Mutations in an antibody Fv modelled against a mycobacterial DUF2277 protein

The target is a DUF2277 domain-containing protein from Mycobacterium, possibly a single domain of it.

Target sequence: MCRNITELRGLEPPATAGEIEAAARQYVHKVSGVTRPSAANAEAFEAAVVQVTEATTQLLAALPARRQPPKTMPPLRRLATT

Starting Fv, with the heavy and light chains each numbered sequentially: VH: QVQLQQSGAELVKPGASVKLSCKASGYTFTNYFIYWVKQRPGQGLEWIGEIYPYNGKANFNEKFKSKATLTVDKSSSTAYMQLSSLTSEDSAVYYCTRGLRFKYWGQGTLVTVSA VL: DIQMTQSPASLSVSVGETVTITCRASENIYDSLAWYQQKQGKSPQLLVYAASKLADGVPSRFSGSGSGTQYSLKINSLQSEDFGSYYCQHHSIKSVTFGGGTKLEIK

This is the structural model for those sequences.
């Protein structure tokens, strides 16, 4: 469903700031209904993306060690297959 | 307008401790991580650690775990870094910066460790 | 931990030239790479994030590219205000890692 919203806990190498932001951005797009923010809305939109990213980063840092790797990889990690 | 205002230069003796401050303004202090970065004269940038002001939890570069302590004061929107057991290797400019993209930086604090 | 190897360590160039600075990661970093400019005696300033996205207010003569383990910052038609030091940076939930830096000097 959401290409950028995947399980990030247990990735090796560890989840990147970019992967967390991509998931956050897709969430904010979806719940706001904003596909391309106007100049007037861009600041509010980007602030929401940053805040969701920071909260998600803190959650992932606080969770205990991973038992198994994710079944579904973030988009750029799926492109690593040849 | 987002600003990070750092405390003034420090001249300290070996073995002492110093506490550096980073006062934030122009945004909601508790919503963004504060990162600390070291730069020795004529050298590159080195990450020390980060703190989330919402809950005061810090993470460190392993190299600095025993050297640095990070705290925040939510009421004054100020982050602090204490450096302990100072040596000449700790002589550097120290920066604070906000958020994952490091868009906003303090002006830096020069620490000079001299006998 | 992921290591960032930046090259060259220094360059001596003239205004109007085109410069390319490179950064190699020890592992795939999935475009999670930023570039910073630092002028003498000043704080670093963000130029590029997510490998290729220009930060607000950065002139279009700057561009980032690359993927996987190899990334580049290109400066077209160098201006006098572009001299200084440049750093790449990777950020994960575990760590922040800077490249060793590139000092860009006037020939």

Every structure described here, and every gain, loss or lack of change in binding, is a computational estimate rather than a measurement.

Design 1. Heavy Phe33Trp + Asn55Ser is predicted to bind more weakly than the starting Fv, which serves as the reference. Heavy Phe33, in CDR-H1, rests against Glu54 and Gln58 on a target helix, while heavy Asn55, in CDR-H2, only grazes Gln58. The mutant cannot be placed reliably on the target, so its new contacts are unknown. The larger indole ring may crowd the helix, but its effect cannot be separated from that of the serine. Neither mutation is kept.

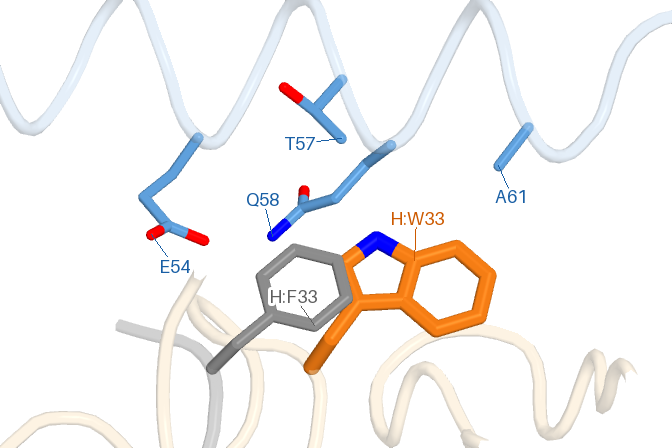
Heavy Phe33Trp beside target Glu54, Thr57, Gln58 and Ala61, with the old side chain in gray, the new one in orange and target residues in blue. Dashes in these pictures mark polar contacts in a single prediction; the description keeps to bonds found in a majority of the models.

Design 2. Heavy Asn31Ser + light Tyr30Arg is predicted to destabilize the complex severely. In the reference, heavy Asn31 of CDR-H1 touches target Gln51, and light Tyr30 of CDR-L1 lies against target Pro13, Leu76 and Arg77, spanning segments far apart in sequence. Arginine gives up an aromatic face suited to proline and leucine and could bring positive charge close to target Arg77. This is only a possible cause, since the mutations come together and the model finds no dependable binding mode. The reference stands.

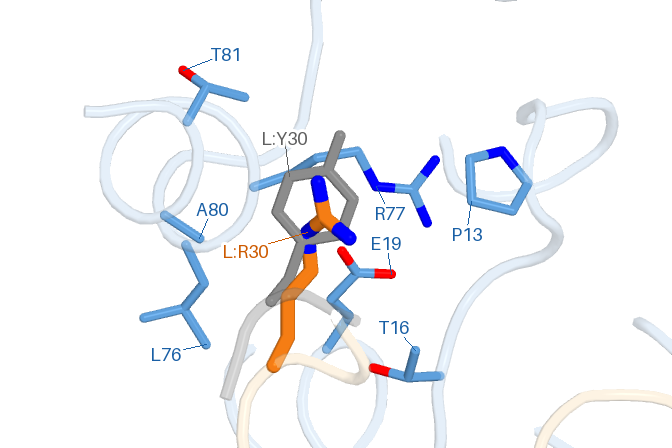
Light Tyr30Arg with nearby target residues, including Pro13, Glu19, Leu76 and Arg77.

Design 3. With heavy Arg101Met alone, the Fv is predicted to bind more weakly. This CDR-H3 arginine forms a salt bridge with target Glu21, although it also lies near the like charge of target Arg25. Methionine is long but neutral, so it can neither form the bridge nor suffer the repulsion. The mutant's placement is uncertain, but the outcome suggests that the attraction is worth more than the repulsion costs. Arginine stays.

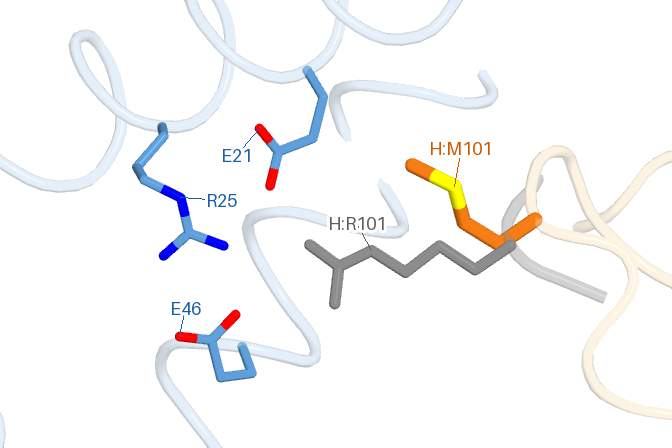
Heavy Arg101Met near target Glu21, Arg25 and Glu46.

Design 4. Light Asp31Pro is predicted to destabilize the complex. The CDR-L1 aspartate leans on target Leu76, and no trustworthy model shows what the proline does in its place. Although proline is less polar and might seem a better partner for leucine, it restricts the backbone and removes an amide hydrogen. It may therefore distort the loop that presents the adjacent light Tyr30. The mutation is dropped.

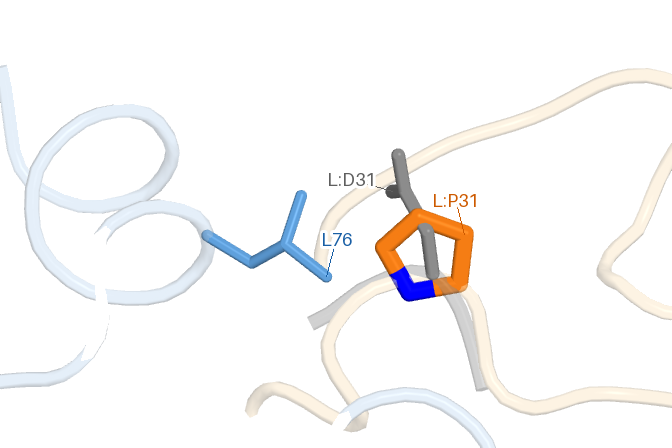
Light Asp31Pro next to target Leu76.

Design 5. Heavy Phe33Met + light Tyr30Asp + Ser92Glu is predicted to bind far more weakly than the reference. The design removes the heavy-chain ring on target Glu54 and Gln58 and the light-chain ring on target Pro13, Leu76 and Arg77. It also adds a carboxylate in CDR-L3, where light Ser92 skims the target from Pro14 to Ala17. Charged groups are costly to bury against such largely nonpolar surfaces, which may contribute. With three mutations and no settled binding mode, none can be singled out, and the design is set aside.

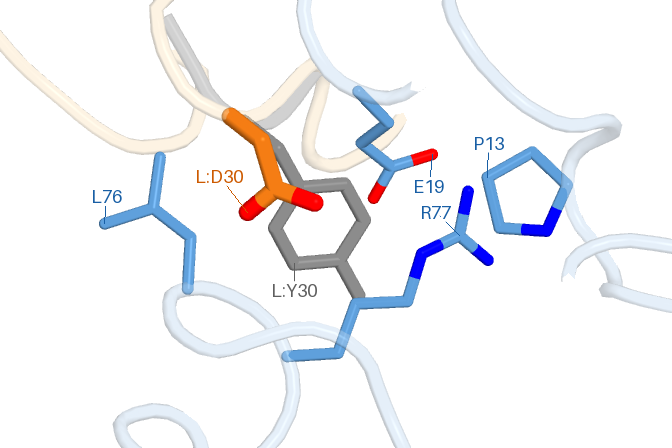
Light Tyr30Asp, laid onto the reference pose, with target Pro13, Glu19, Leu76 and Arg77.

Design 6. For heavy Tyr32Arg + Tyr52Gln + light Tyr30Glu, the prediction is a strongly destabilized complex. Heavy Tyr32 of CDR-H1 ordinarily covers target Val50, heavy Tyr52 of CDR-H2 meets target Gln58, and light Tyr30 occupies the patch around target Leu76. Each ring becomes a flexible polar or charged side chain, plausibly weakening the packing of both chains at once. Glutamate could in principle pair with target Arg77, but the mutant docks too uncertainly to show such a bond. The reference is unchanged.

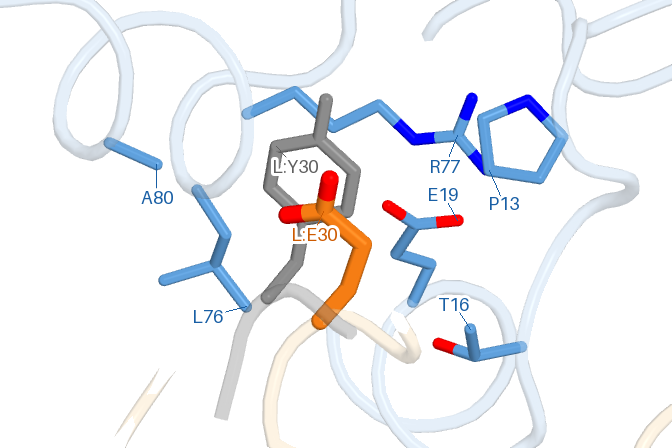
Light Tyr30Glu among target Pro13, Thr16, Glu19, Leu76, Arg77 and Ala80.

Design 7. The single mutant light Lys94Trp is predicted to bind much more weakly. The CDR-L3 lysine lies against target Pro14, and next to it the backbone of light Ile93 hydrogen-bonds to that of target Ala15. Tryptophan often stacks well on proline, yet here no credible complex emerges. A rigid, bulky ring may fit poorly where a flexible chain can adapt, or the lost charge may matter. Lysine is retained.

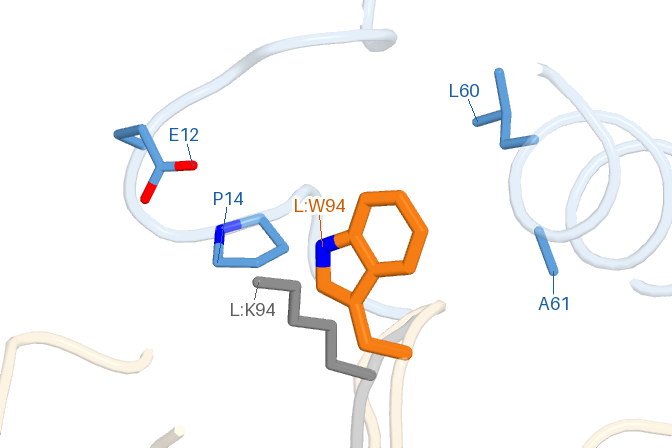
Light Lys94Trp near target Glu12, Pro14, Leu60 and Ala61.

Design 8. Heavy Asn31Tyr + light Tyr30Glu + Ser32Thr is predicted to destabilize the complex greatly. Heavy residue 31, which touches target Gln51, becomes larger, and light residue 32, which sits against target Thr16 from CDR-L1, gains a branching methyl group. The new contacts cannot be read with confidence. The design shares light Tyr30Glu with design 6, which points toward the loss of that ring on target Pro13, Leu76 and Arg77, though crowding at Thr16 could also contribute. Nothing is carried forward.

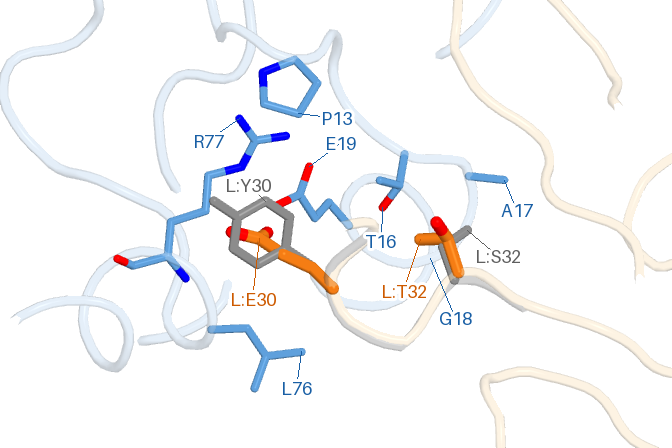
Light Tyr30Glu and Ser32Thr, superimposed on the reference pose, with target residues including Pro13, Thr16, Leu76 and Arg77.

Design 9. An Fv carrying heavy Phe33Leu + light Ser32Asn + Ser92Ala is predicted to bind more weakly. Leucine replaces the flat ring on target Glu54 and Gln58 with a branched side chain, asparagine adds bulk beside target Thr16, and alanine removes a hydroxyl that has only glancing contact with target residues 14 to 17. Limited room at Thr16 is one possible explanation, but the binding mode is unresolved and the individual effects are unknown. The starting Fv remains the reference.

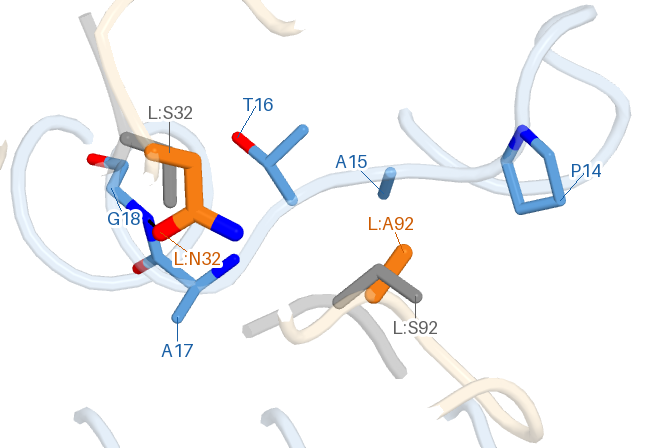
Light Ser32Asn and Ser92Ala along the target segment from Pro14 to Gly18.

Design 10. Heavy Asn31Arg + Arg101Lys + light Tyr30His is predicted to bind far more weakly. Besides placing a long cation where heavy Asn31 meets target Gln51, the design makes two seemingly conservative changes. Lysine keeps the charge facing target Glu21 but lacks arginine's ability to engage both carboxylate oxygens with a planar group. Histidine keeps a ring for target Pro13 and Leu76, but a smaller, more polar one. No reliable structure indicates which difference matters, and all three mutations are discarded.

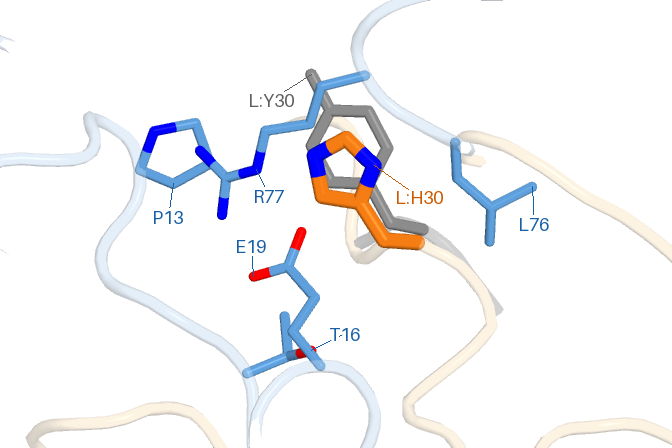
Light Tyr30His, placed in the reference pose, with target Pro13, Thr16, Glu19, Leu76 and Arg77.

Design 11. Heavy Tyr54Phe is predicted to stabilize the complex. The mutation removes a hydroxyl from a CDR-H2 residue that makes no persistent contact with the target in either form. Elsewhere, the backbone of heavy Phe33 gains a hydrogen bond to target Glu54, and light Lys94 comes to rest on target Ala61. Local contacts do not explain the gain, which may reflect a small change in how the loop or the whole Fv sits. This design becomes the reference.

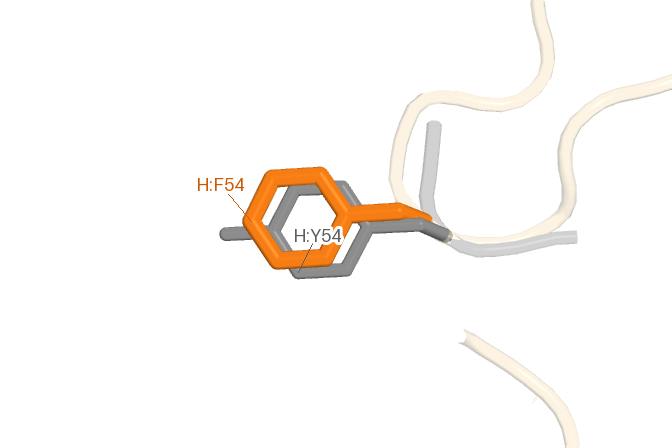
Heavy Tyr54Phe, with no target residue close enough to be drawn.

Design 12. Light Asn28Ser + Ser32Asn + Lys94Leu is predicted to destabilize the complex sharply relative to the new reference. Light Asn28, in CDR-L1, only brushes target Pro13 and Ala80, whereas light Ser32 abuts target Thr16 and light Lys94 lies on target Ala61. The mutant has no well-defined position on the target. Enlarging residue 32 recalls designs 8 and 9, and replacing the lysine with a hydrophobic residue recalls design 7, so either could be responsible. The design is not kept.

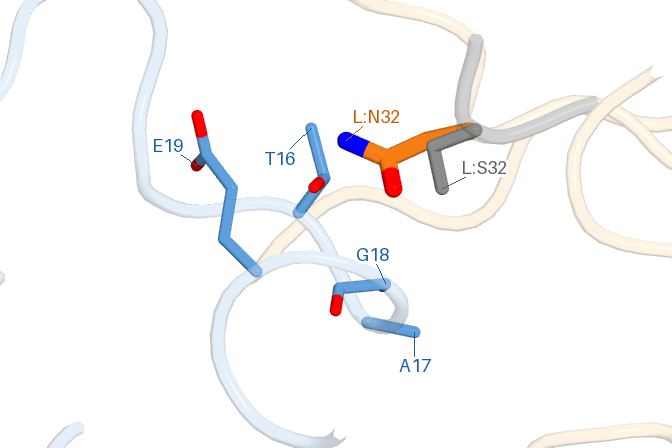
Light Ser32Asn, overlaid on the reference pose, beside target Thr16, Ala17, Gly18 and Glu19.

Design 13. Heavy Tyr32Ser is predicted to leave binding essentially unchanged. In the reference the tyrosine lies across target Val50, Gln51 and Glu54, while the much shorter serine hardly reaches Val50 and Glu54. Light Lys94 meanwhile gains a hydrogen bond to the backbone of target Ala61. Either the ring contributes little despite its broad contact, or adjustments elsewhere make up for its loss. With no advantage to the serine, tyrosine stays.

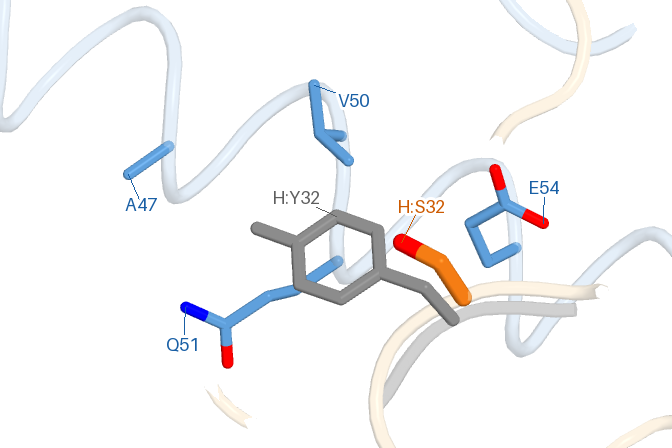
Heavy Tyr32Ser facing target Ala47, Val50, Gln51 and Glu54.

Design 14. Heavy Tyr52Phe + light Tyr30Asp + Ser92Glu is predicted to bind much more weakly. The heavy mutation preserves a ring at the position facing target Gln58. The light mutations repeat those of design 5, removing the tyrosine from target Pro13, Leu76, Arg77 and Ala80 and adding charge beside target residues 14 to 17. Again the Fv cannot be positioned with confidence. A large loss with two different heavy mutations implicates the light pair, without distinguishing between its members. The reference remains design 11.

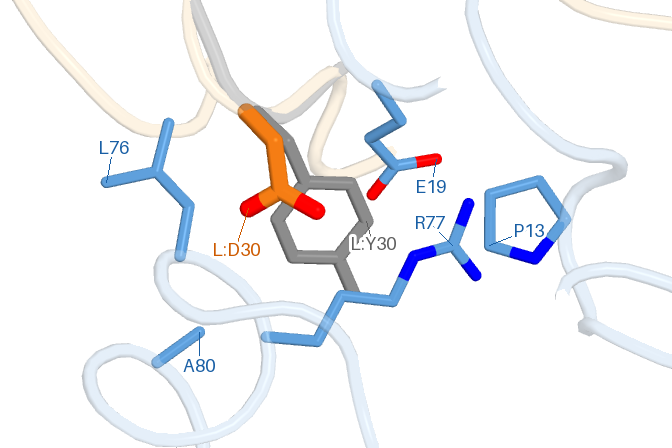
Light Tyr30Asp, mapped onto the reference pose, with target Pro13, Glu19, Leu76, Arg77 and Ala80.

Design 15. With heavy Phe33Met + Tyr52Leu + light Ser32Gly, the Fv is predicted to bind more tightly. Heavy Met33 keeps the packing on target Thr57 and Gln58 and reaches Ala61, giving up the contact and backbone hydrogen bond with Glu54. Heavy Leu52 touches target Ala61 and Ala62 as well as Gln58, while light Gly32 makes only faint contact with target Thr16. The backbones of heavy Thr30 and Asn31 now hydrogen-bond to target Gln58, and heavy Lys57 meets target Ala62. Heavy Asn31 loses a hydrogen bond to target Gln51, heavy Leu100 leaves target Thr53, and heavy Arg101 is no longer close to target Arg25. Aliphatic side chains may follow the alanine-bearing end of this helix better than rings do, and glycine may allow a closer approach, but the credit belongs to the set. All three mutations enter the reference.

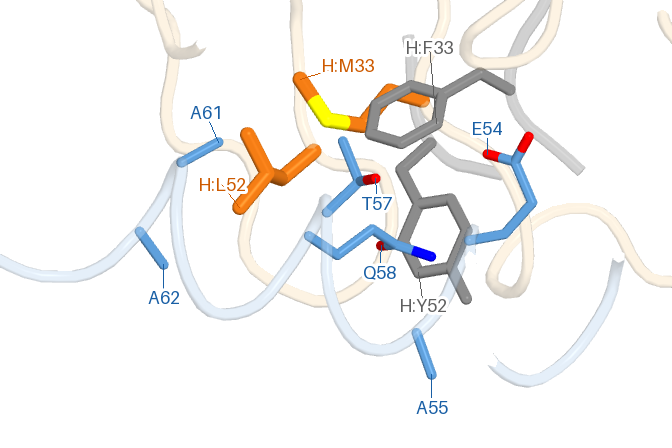
Heavy Phe33Met and Tyr52Leu against target residues including Glu54, Thr57, Gln58, Ala61 and Ala62.

Design 16. Light Asn28Ser + Lys53Arg is predicted to stabilize the complex further. Light residue 28 remains marginal, grazing target Pro13 and Thr82 in place of Pro13 and Ala80. In CDR-L2, light Lys53 sits near the like charge of target Arg25, and the arginine keeps that proximity while also packing against it. Guanidinium groups can stack despite their charge, which may help here. Heavy Leu100 gains packing on target Ile20 and Thr53, although heavy Arg101 again approaches target Arg25 and light Ile2 loses touch with target Pro13. The gain cannot be assigned to either mutation alone, and both are adopted.

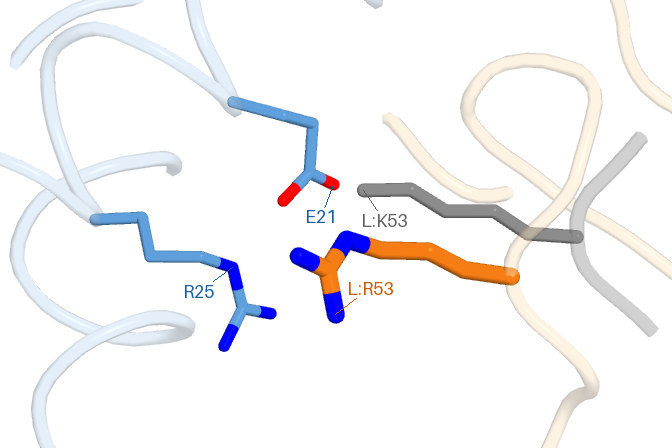
Light Lys53Arg with target Glu21 and Arg25.

Design 17. Light Ser28Leu is predicted to bind about as tightly as the reference. The serine makes slight contact with target Pro13 and Thr82, and the leucine only with Pro13. The position appears too peripheral for added hydrophobic surface to be usefully buried, and serine is kept.

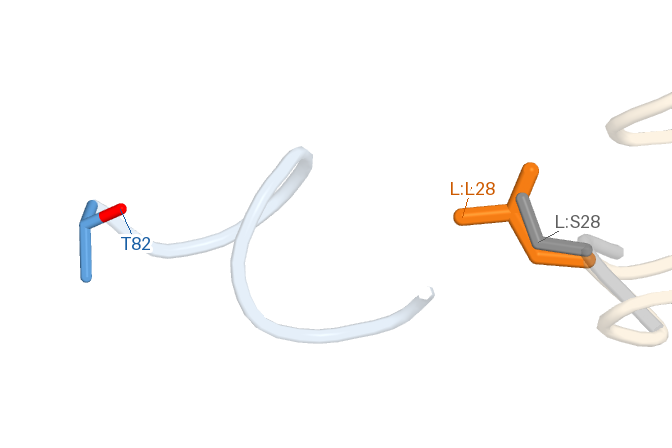
Light Ser28Leu near target Thr82.

The best design overall is design 16, which carries heavy Phe33Met + Tyr52Leu + Tyr54Phe and light Asn28Ser + Ser32Gly + Lys53Arg. It is predicted to bind far more tightly than the starting Fv, and its interface is modelled with confidence.

Final sequence: VH: QVQLQQSGAELVKPGASVKLSCKASGYTFTNYMIYWVKQRPGQGLEWIGEILPFNGKANFNEKFKSKATLTVDKSSSTAYMQLSSLTSEDSAVYYCTRGLRFKYWGQGTLVTVSA VL: DIQMTQSPASLSVSVGETVTITCRASESIYDGLAWYQQKQGKSPQLLVYAASRLADGVPSRFSGSGSGTQYSLKINSLQSEDFGSYYCQHHSIKSVTFGGGTKLEIK

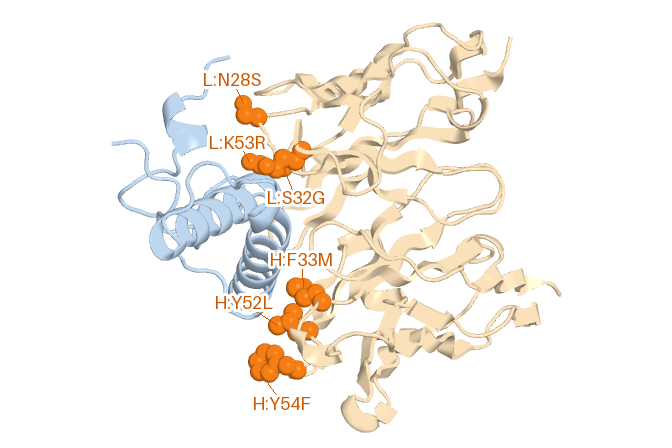
The whole final complex, with the target in pale blue, the Fv in pale orange and the side chains that differ from the start as orange spheres.

On the target helix bearing Thr53 to Ala62, the predictions favor aliphatic packing: heavy Met33 and Leu52 toward Ala61, and heavy Leu100 spanning Thr53, Thr57, Ala17 and Ile20. Hydrogen bonds from the heavy-chain backbone reach target Glu54 and Gln58. They also favor arginine at heavy 101, paired with target Glu21, and accommodate arginine at light 53 against target Arg25.

Around the target loop from Pro13 to Thr16, the predictions favor keeping light Tyr30, which links that loop to target Leu76 and Arg77. Every design replacing it is predicted to bind far more weakly, although none changes it alone. Light 32 appears best kept small. In CDR-L3, light His91 and Ile93 pair backbone to backbone with target Ala17 and Ala15, and light Lys94 rests on target Ala61 while hydrogen-bonding to the backbone of Leu63.

The clearest changes to avoid, each predicted to weaken binding by itself, are methionine at heavy 101, proline at light 31 and tryptophan at light 94. Charged replacements for light Tyr30 and larger side chains at light 32 are disfavored in combination with other mutations. Heavy 32 and light 28 appear more tolerant, with little predicted effect from the substitution tested alone at each.